The target is an actinomycete protein containing an integron-associated effector binding domain: MKVTERAALTVTGIEVVAGFGDLRTAVPAAWTMLFSRCSELPAPQDGVFVEMSTELGKGRYREVVGVAVEGNAYTPQGMRTVRFPAGRFLHHRHEGQVKDITLGFEAMYAWAAETGLRLGPRKVDVGYRLDSLDGPHDLFIDIVE

The starting design is a minibinder of 63 residues: MSSSSSKKWRFKFKFRDDDDIEEVVFDVDSDDEDEVRRVAALLRLLIAKFEEKYGFKIKFEVE

Modelled complex:
């Protein structure tokens, strides 16, 4: 676990805004649309797709799955371009299987609680590759000051 | 008989809950079969993540 600063990140991809119960169908759909339409996007930087999750409150979430882009890339029809602001983040490198990423985030929350660090509503998962999902993922949660 | 449009692929997710099965279907038109197969393989790997994060069973099929 490490506190780090990140520059702003711009992501083009599929956005879902829904309550948690609706995410169970909407997020798999978003990944399907993203992967089936990836030829319409710039090549992912370092071959990596990203997932951003934002807690909006009242049980609602914003999920974005996509590719990092330079700030004025085209947005294909039916997609969104979303800016993830610069700031301070708790960083954890997840070396395990993609199915265990939720446990990685749980460890980050536990570590923050033990160290008195306040975490915010945004999570980023960097490491989805078309040739391997189980490669390293860099997990980030924003820090509230 | 004319060929239909370009190759059609149907990605089906069946989400299992107690008494209910919810099915979501995505039609993909593509002539790049190798890319479609790779996308399907990626989604099969993601199924375990989706099941873990959202707490239910998913059956995924490509037709």
């Amino acid at each position: 676990m490490k506190v780090t600063e990140r520059a702003a990140l711009t992501v083009t991809g599929i956005e879902v805004v829904a309550g948690f119960g609706d995410l169970r169908t909407a997020v798999p759909a978003a990944w399907t649309m993203l992967f089936s339409r990836c030829s319409e996007l710039p090549a992912p930087q370092d071959g990596v797709f990203v997932e951003m999750s934002t807690e909006l409150g009242k049980g609602r979430y914003r999920e974005v799955v996509g590719v990092a882009v330079e700030g004025n890339a085209y947005t294909p029809q039916g997609m969104r371009t979303v800016r993830f602001p610069a700031g301070r983040f708790l960083h954890h490198r997840h070396e395990g299987q993609v199915k265990d990423i939720t446990l990685g985030f749980e460890a980050m929350y536990a570590w923050a609680a033990e160290t008195g660090l306040r975490l915010g509503p945004r999570k980023v998962d960097v490491g989805y590759r078309l040739d391997s999902l189980d490669g390293p993922h860099d997990l980030f949660i924003d820090i509230v000051e | 008989m004319s060929s239909s449009s370009s190759k059609k692929w149907r990605f089906k997710f069946k989400f299992r809950d107690d008494d209910d099965i919810e099915e979501v279907v995505f039609d993909v038109d593509s002539d790049d079969e190798d890319e479609v197969r790779r996308v399907a393989a990626l989604l099969r790997l993601l199924i375990a993540k989706f099941e873990e994060k959202y707490g239910f069973k998913i059956k995924f099929e490509v037709e």

The site centres on a helical stretch of the target from F20 to S36, which presents the aromatic side chains W31 and F35. Target residues E51, V98, K99, Y128, L130 and L133 extend it. The binder lays its helix across this surface, from R38 to Y54, while its first two strands meet target residues between R24 and T32. All structures and outcomes described here are computational predictions, and none has been measured experimentally. Each mutant carries changes to the binder and is compared with the template, the best design up to that point.

The first mutant is K49→E/K53→M. K49 forms a salt bridge with target E51, rests on V98 and hydrogen-bonds to Y128, while K53 only grazes target F20 and T102. The pair is predicted to be a non-event for binding. E49 keeps the V98 and Y128 contacts but loses the salt bridge and approaches the like charge of target D125, and M53 settles against F20. Gains and losses may cancel, and the template is kept.

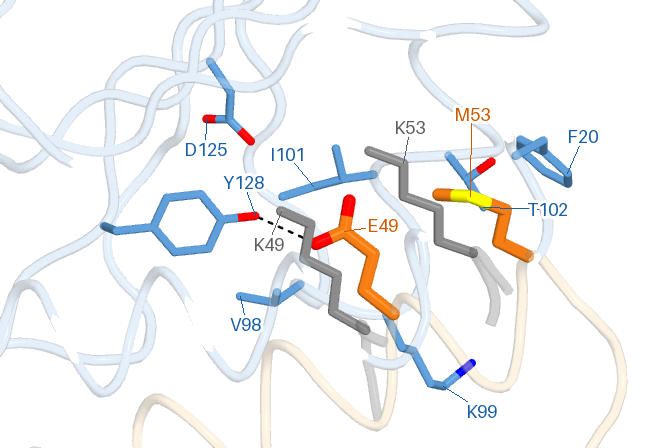
K49→E/K53→M near target F20, V98, D125 and Y128, with old side chains gray, new ones orange and target residues blue. In every panel, a dashed line is a polar contact in that particular model; only those that persist from model to model count as bonds in the text.

A48→P replaces a helix alanine that just reaches target K99. The variant is predicted to bind the target better, and it becomes the template. Proline now sits against K99. Although proline often disrupts helices, the added contact from its ring may outweigh that cost here.

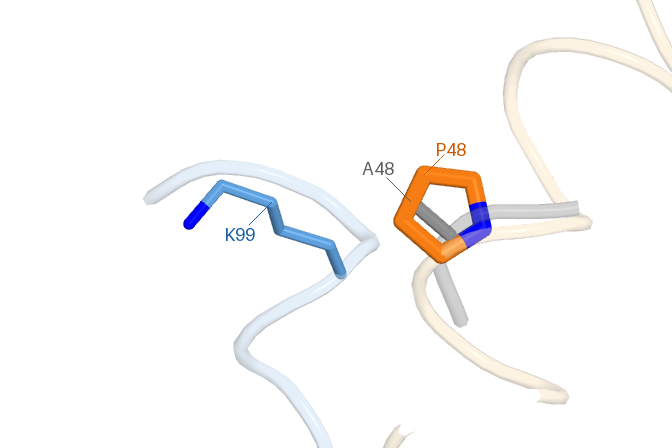
A48→P beside target K99.

L42→F enlarges a helix residue lying against target F35, L130 and L133. With this change, predicted binding gets worse. The ring reaches target W31, Y128 and R129 but leaves L133, and binder L43 loses its contact with W31. The extra bulk appears to gain contacts at its neighbour's expense.

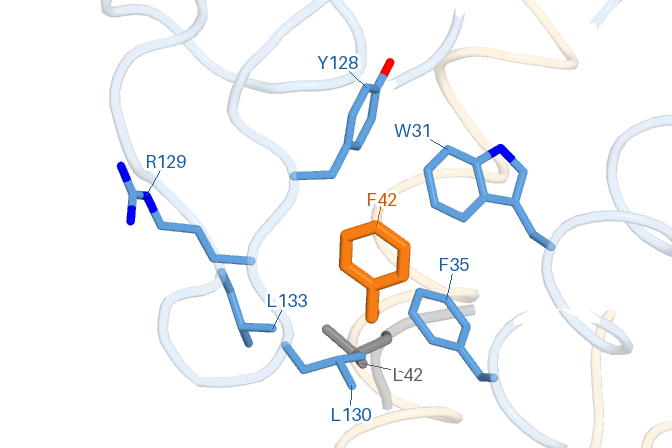
L42→F among target W31, F35, Y128, R129, L130 and L133.

F15→L, in the first strand, removes a ring that covers target R24, T25 and P28. The modelled complex suggests that binding does not change, so the template keeps F15. Leucine retains only the R24 contact, which implies that the other two contribute little.

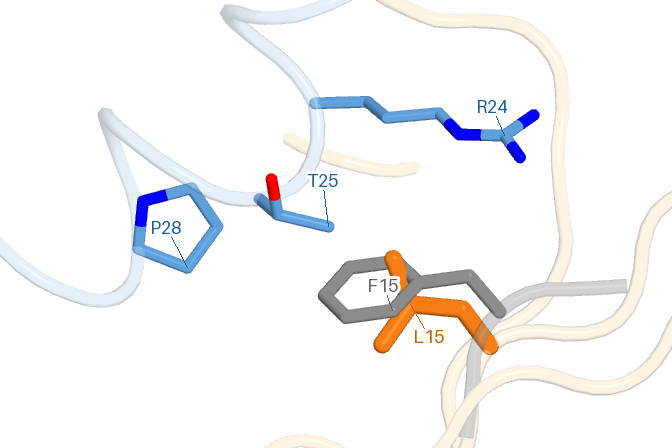
F15→L beside target R24, T25 and P28.

L46→V shortens a helix residue nestled among target W31, F35, Y128 and L133. Under this change, the interface is expected to become far weaker. No reliable bound arrangement emerges, so new contacts cannot be assigned. Valine, shorter and less suited to a helix, probably cannot fill this hydrophobic pocket as leucine does.

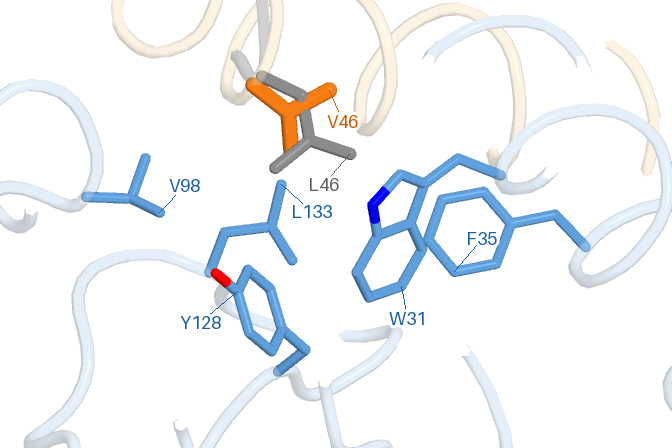
L46→V laid onto the template's pose, with target W31, F35, V98, Y128 and L133.

K49→G removes the helix side chain that engages target E51, V98 and Y128. Carrying it, the binder is predicted to attach far less firmly, and it cannot be placed with confidence. The lost salt bridge is unlikely to be the whole cause, since the mutant with glutamate here is tolerated. Glycine also gives up the packing and the hydrogen bond, and may destabilise the helix.

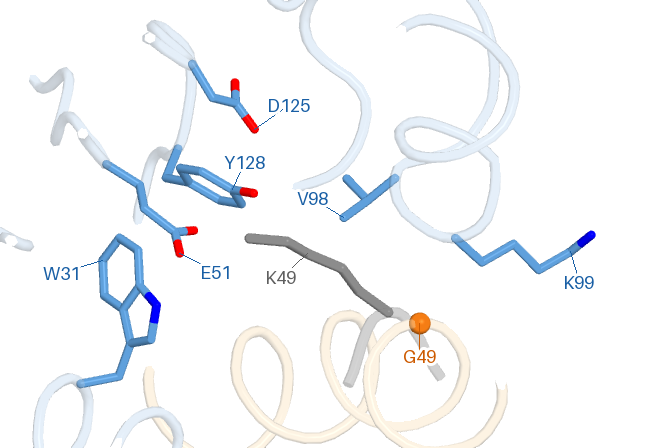
K49→G with target W31, E51, V98, K99, D125 and Y128.

L46→Q puts a polar amide where leucine contacts target W31, F35, Y128 and L133. The computed result is a loss for binding. Glutamine hydrogen-bonds to the backbone of target L130, D131 and L133, and the pose shifts, moving binder F26 off target A29 and T32 and onto S36. The new bonds apparently do not repay the lost packing against the aromatic pocket.

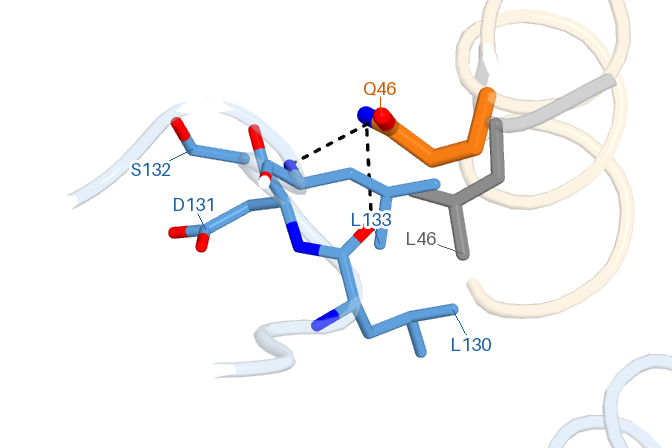
L46→Q with the old binder laid onto the new pose, beside target L130, D131, S132 and L133.

L43→F/L45→S alters two helix leucines, the first touching target W31, T32 and F35 and the second target L133. This variant is expected to bind much worse, and its placement on the target is uncertain. Crowding by phenylalanine and loss of hydrophobic contact with serine are both plausible, but the two effects cannot be separated.

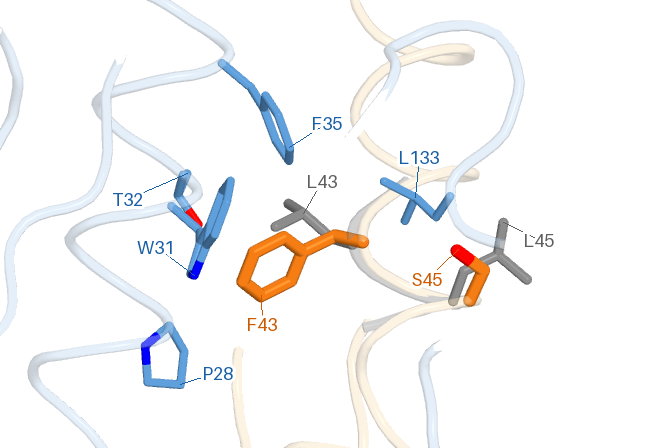
L43→F/L45→S laid onto the template's pose, with target P28, W31, T32, F35 and L133.

L42→K introduces a charge where leucine meets target F35, L130 and L133. Here, predicted binding gets far worse. The complex has no well-defined pose, likely because burying a charged amine among these nonpolar side chains is costly.

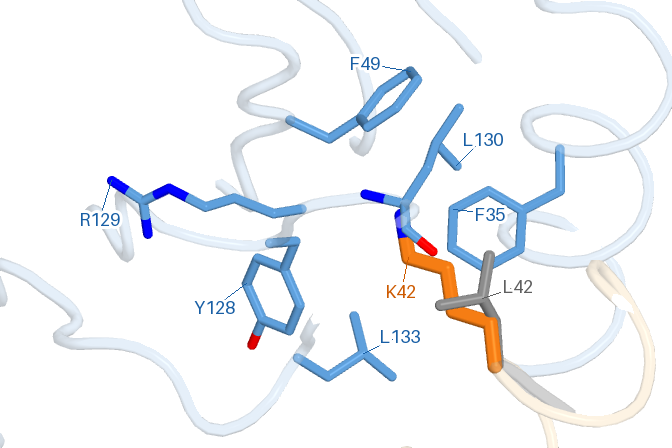
L42→K laid onto the template's pose, near target F35, Y128, L130 and L133.

F15→I/L42→F combines a strand position facing target R24, T25 and P28 with the helix position facing target F35, L130 and L133. The modelled complex suggests that the pair loosens binding. I15 no longer reaches P28, and as F42 spreads across the site, binder L43 loses both target W31 and F35. The resemblance to L42→F alone points to that ring, although a contribution from I15 cannot be excluded.

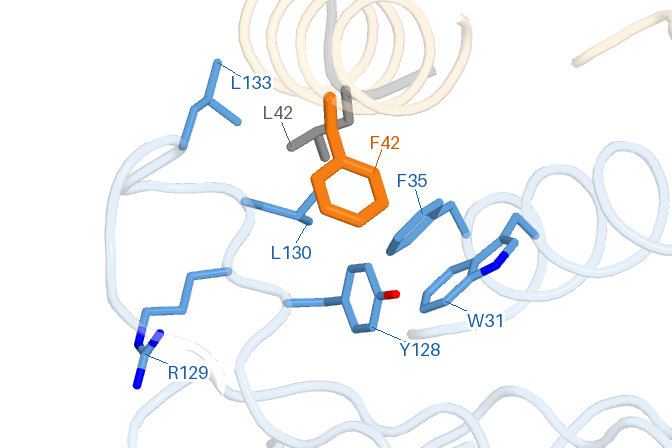
L42→F from the double mutant, among target W31, F35, Y128, R129, L130 and L133.

V24→R changes a residue in the binder's second strand that leans on target T25. The interface is expected to become stronger, and the change joins the template. Arginine also leans on T25 and gains no new partner, so the contacts do not explain the improvement.

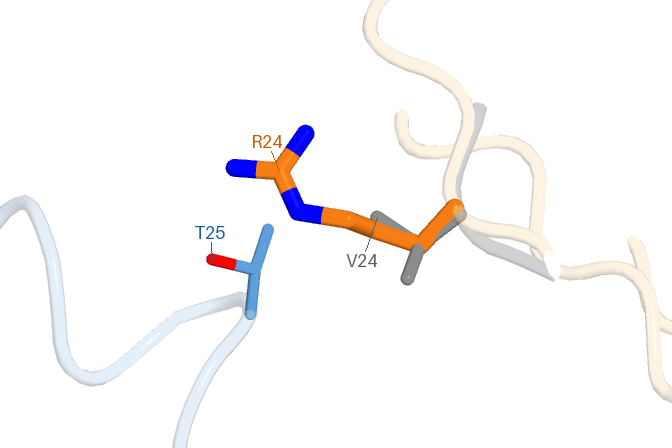
V24→R beside target T25.

F11→L/L43→A shrinks a strand residue resting on target T32 and a helix residue touching target W31, T32 and F35. Carrying both, the binder is predicted to attach less firmly. L11 only brushes T32, and A43 scarcely reaches T32 and F35. Binder L42 also loses target L133, and binder K49 its hydrogen bond to target Y128. The interface is probably underfilled, though neither change is tested alone.

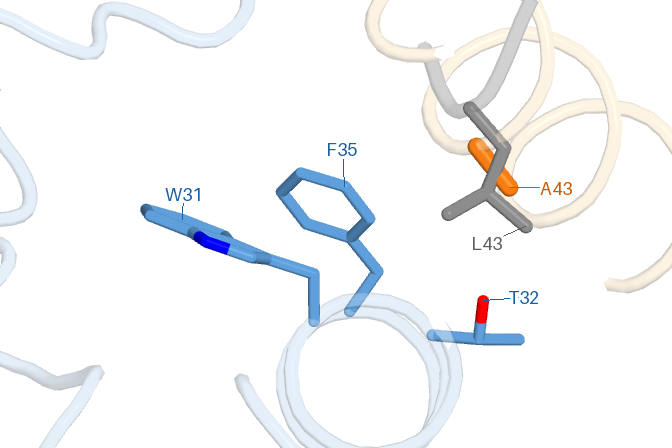
L43→A beside target W31, T32 and F35.

L45→V/K49→E alters the helix where L45 touches target L133 and K49 engages target E51, V98 and Y128. The pair is computed to be neutral for binding and is not carried forward. V45 still reaches L133. E49 keeps the packing and the hydrogen bond despite lying near acidic target E51 and D125, which suggests that these contacts matter more than the sign of the charge.

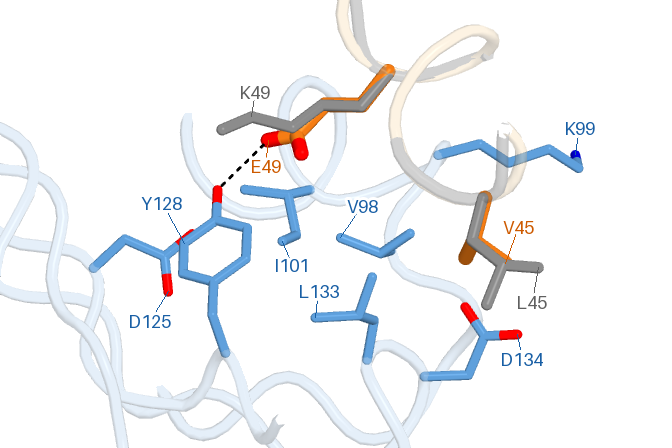
L45→V/K49→E near target V98, D125, Y128 and L133.

F56→V trims a loop residue that lies against target R24. The variant is predicted to bind better, and it becomes the template. Valine keeps that contact, and binder F15 now packs against target R24 too, as it does in some earlier templates. The smaller side chain may leave the target arginine room to settle between the two.

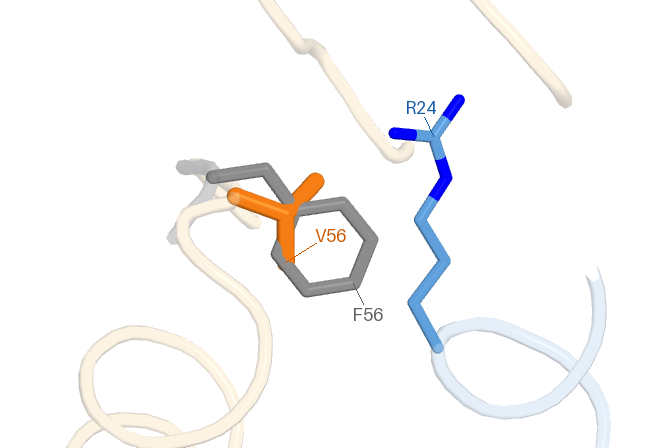
F56→V beside target R24.

L42→V shortens the helix leucine that contacts target F35, L130 and L133. Predicted binding stays about where it was, and the template keeps leucine. Valine holds F35 and L130 but not L133, and a salt bridge between binder E22 and target R24 disappears. A smaller aliphatic residue seems acceptable here, unlike a ring or a positive charge.

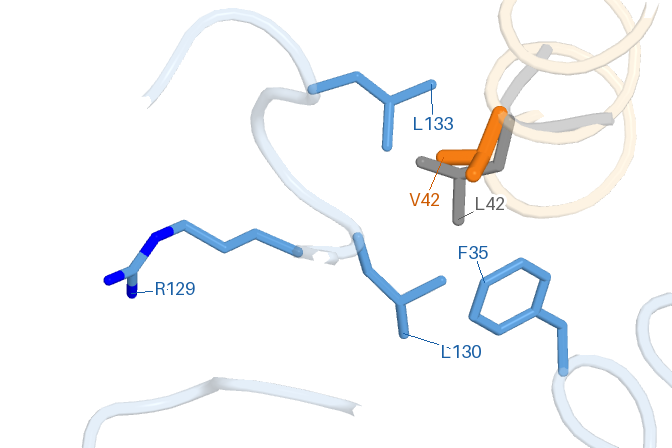
L42→V with target F35, R129, L130 and L133.

R24→H replaces the binder's strand arginine, which rests on target T25. The modelled complex suggests looser binding than the template's. Histidine still touches T25, but binder F11 loses target T32, and binder F15 and E22 both lose target R24. The cost may come from a poorer fit of the strands as a whole.

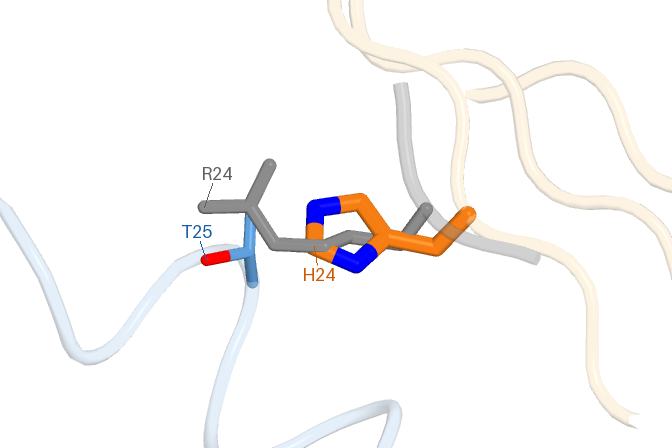
Binder R24→H beside target T25.

F26→V/V39→I shrinks a second-strand residue on target A29 and T32 and enlarges a helix residue on target F35. Under these changes, the interface is expected to strengthen, and both enter the template. V26 keeps its two partners, while I39 adds target S36. Binder F13 gains contact with target P28, and binder R24 moves from target T25 to A29. The pair may seat the binder more snugly, but neither change can take the credit alone.

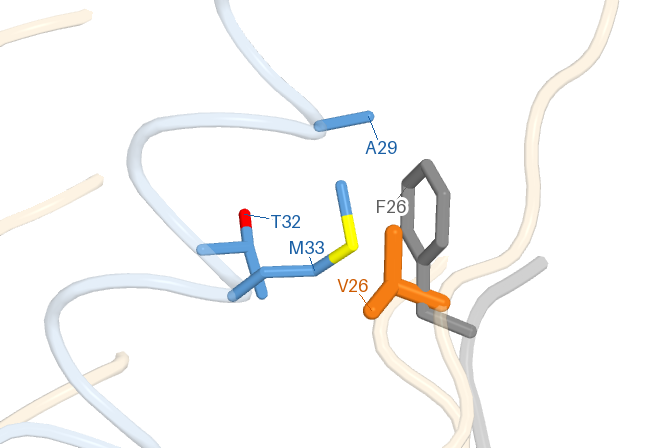
F26→V with target A29, T32 and M33.

F50→R replaces a helix ring packed against target P28 and W31. Carrying it, the binder is predicted to attach far less firmly. Arginine leaves both partners, touches target V27 and forms a salt bridge with target E51, while binder K53 loses its own bridge to E51. Binder K49 gains one to target D125. The new ion pairs apparently cannot replace nonpolar cover over P28 and W31.

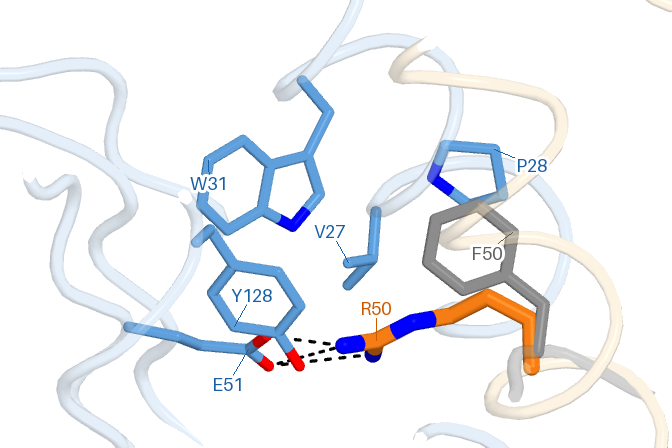
F50→R among target V27, P28, W31, E51 and Y128.

The best design overall carries V24→R/F26→V/V39→I/A48→P/F56→V. It is predicted to bind far better than the starting design, and its interface is modelled with confidence.

Its sequence is: MSSSSSKKWRFKFKFRDDDDIEERVVDVDSDDEDEVRRIAALLRLLIPKFEEKYGVKIKFEVE

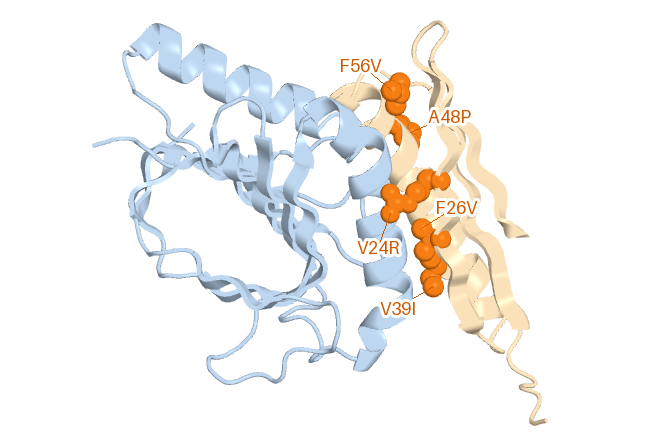
The final complex, with the target pale blue, the binder pale orange and the side chains that differ from the start as orange spheres.

For this target, the predictions favour a binder helix with a closely fitted hydrophobic face over target W31 and F35. That face calls for leucine at binder positions 43 and 46, phenylalanine at 50, and leucine or valine at 42, although the evidence for 43 comes only from double mutants. Position 49 appears to need a side chain long enough to reach target V98 and hydrogen-bond to target Y128, with either charge tolerated in the combinations tested.

The predicted gains lie around this core: proline at binder position 48, arginine at 24, valine at 56, and valine at 26 together with isoleucine at 39. The predictions disfavour a ring or a positive charge at 42, a shorter or polar residue at 46, glycine at 49 and arginine at 50, and they prefer arginine to histidine at 24. Above all, they favour keeping the central nonpolar packing intact over trading it for hydrogen bonds or salt bridges.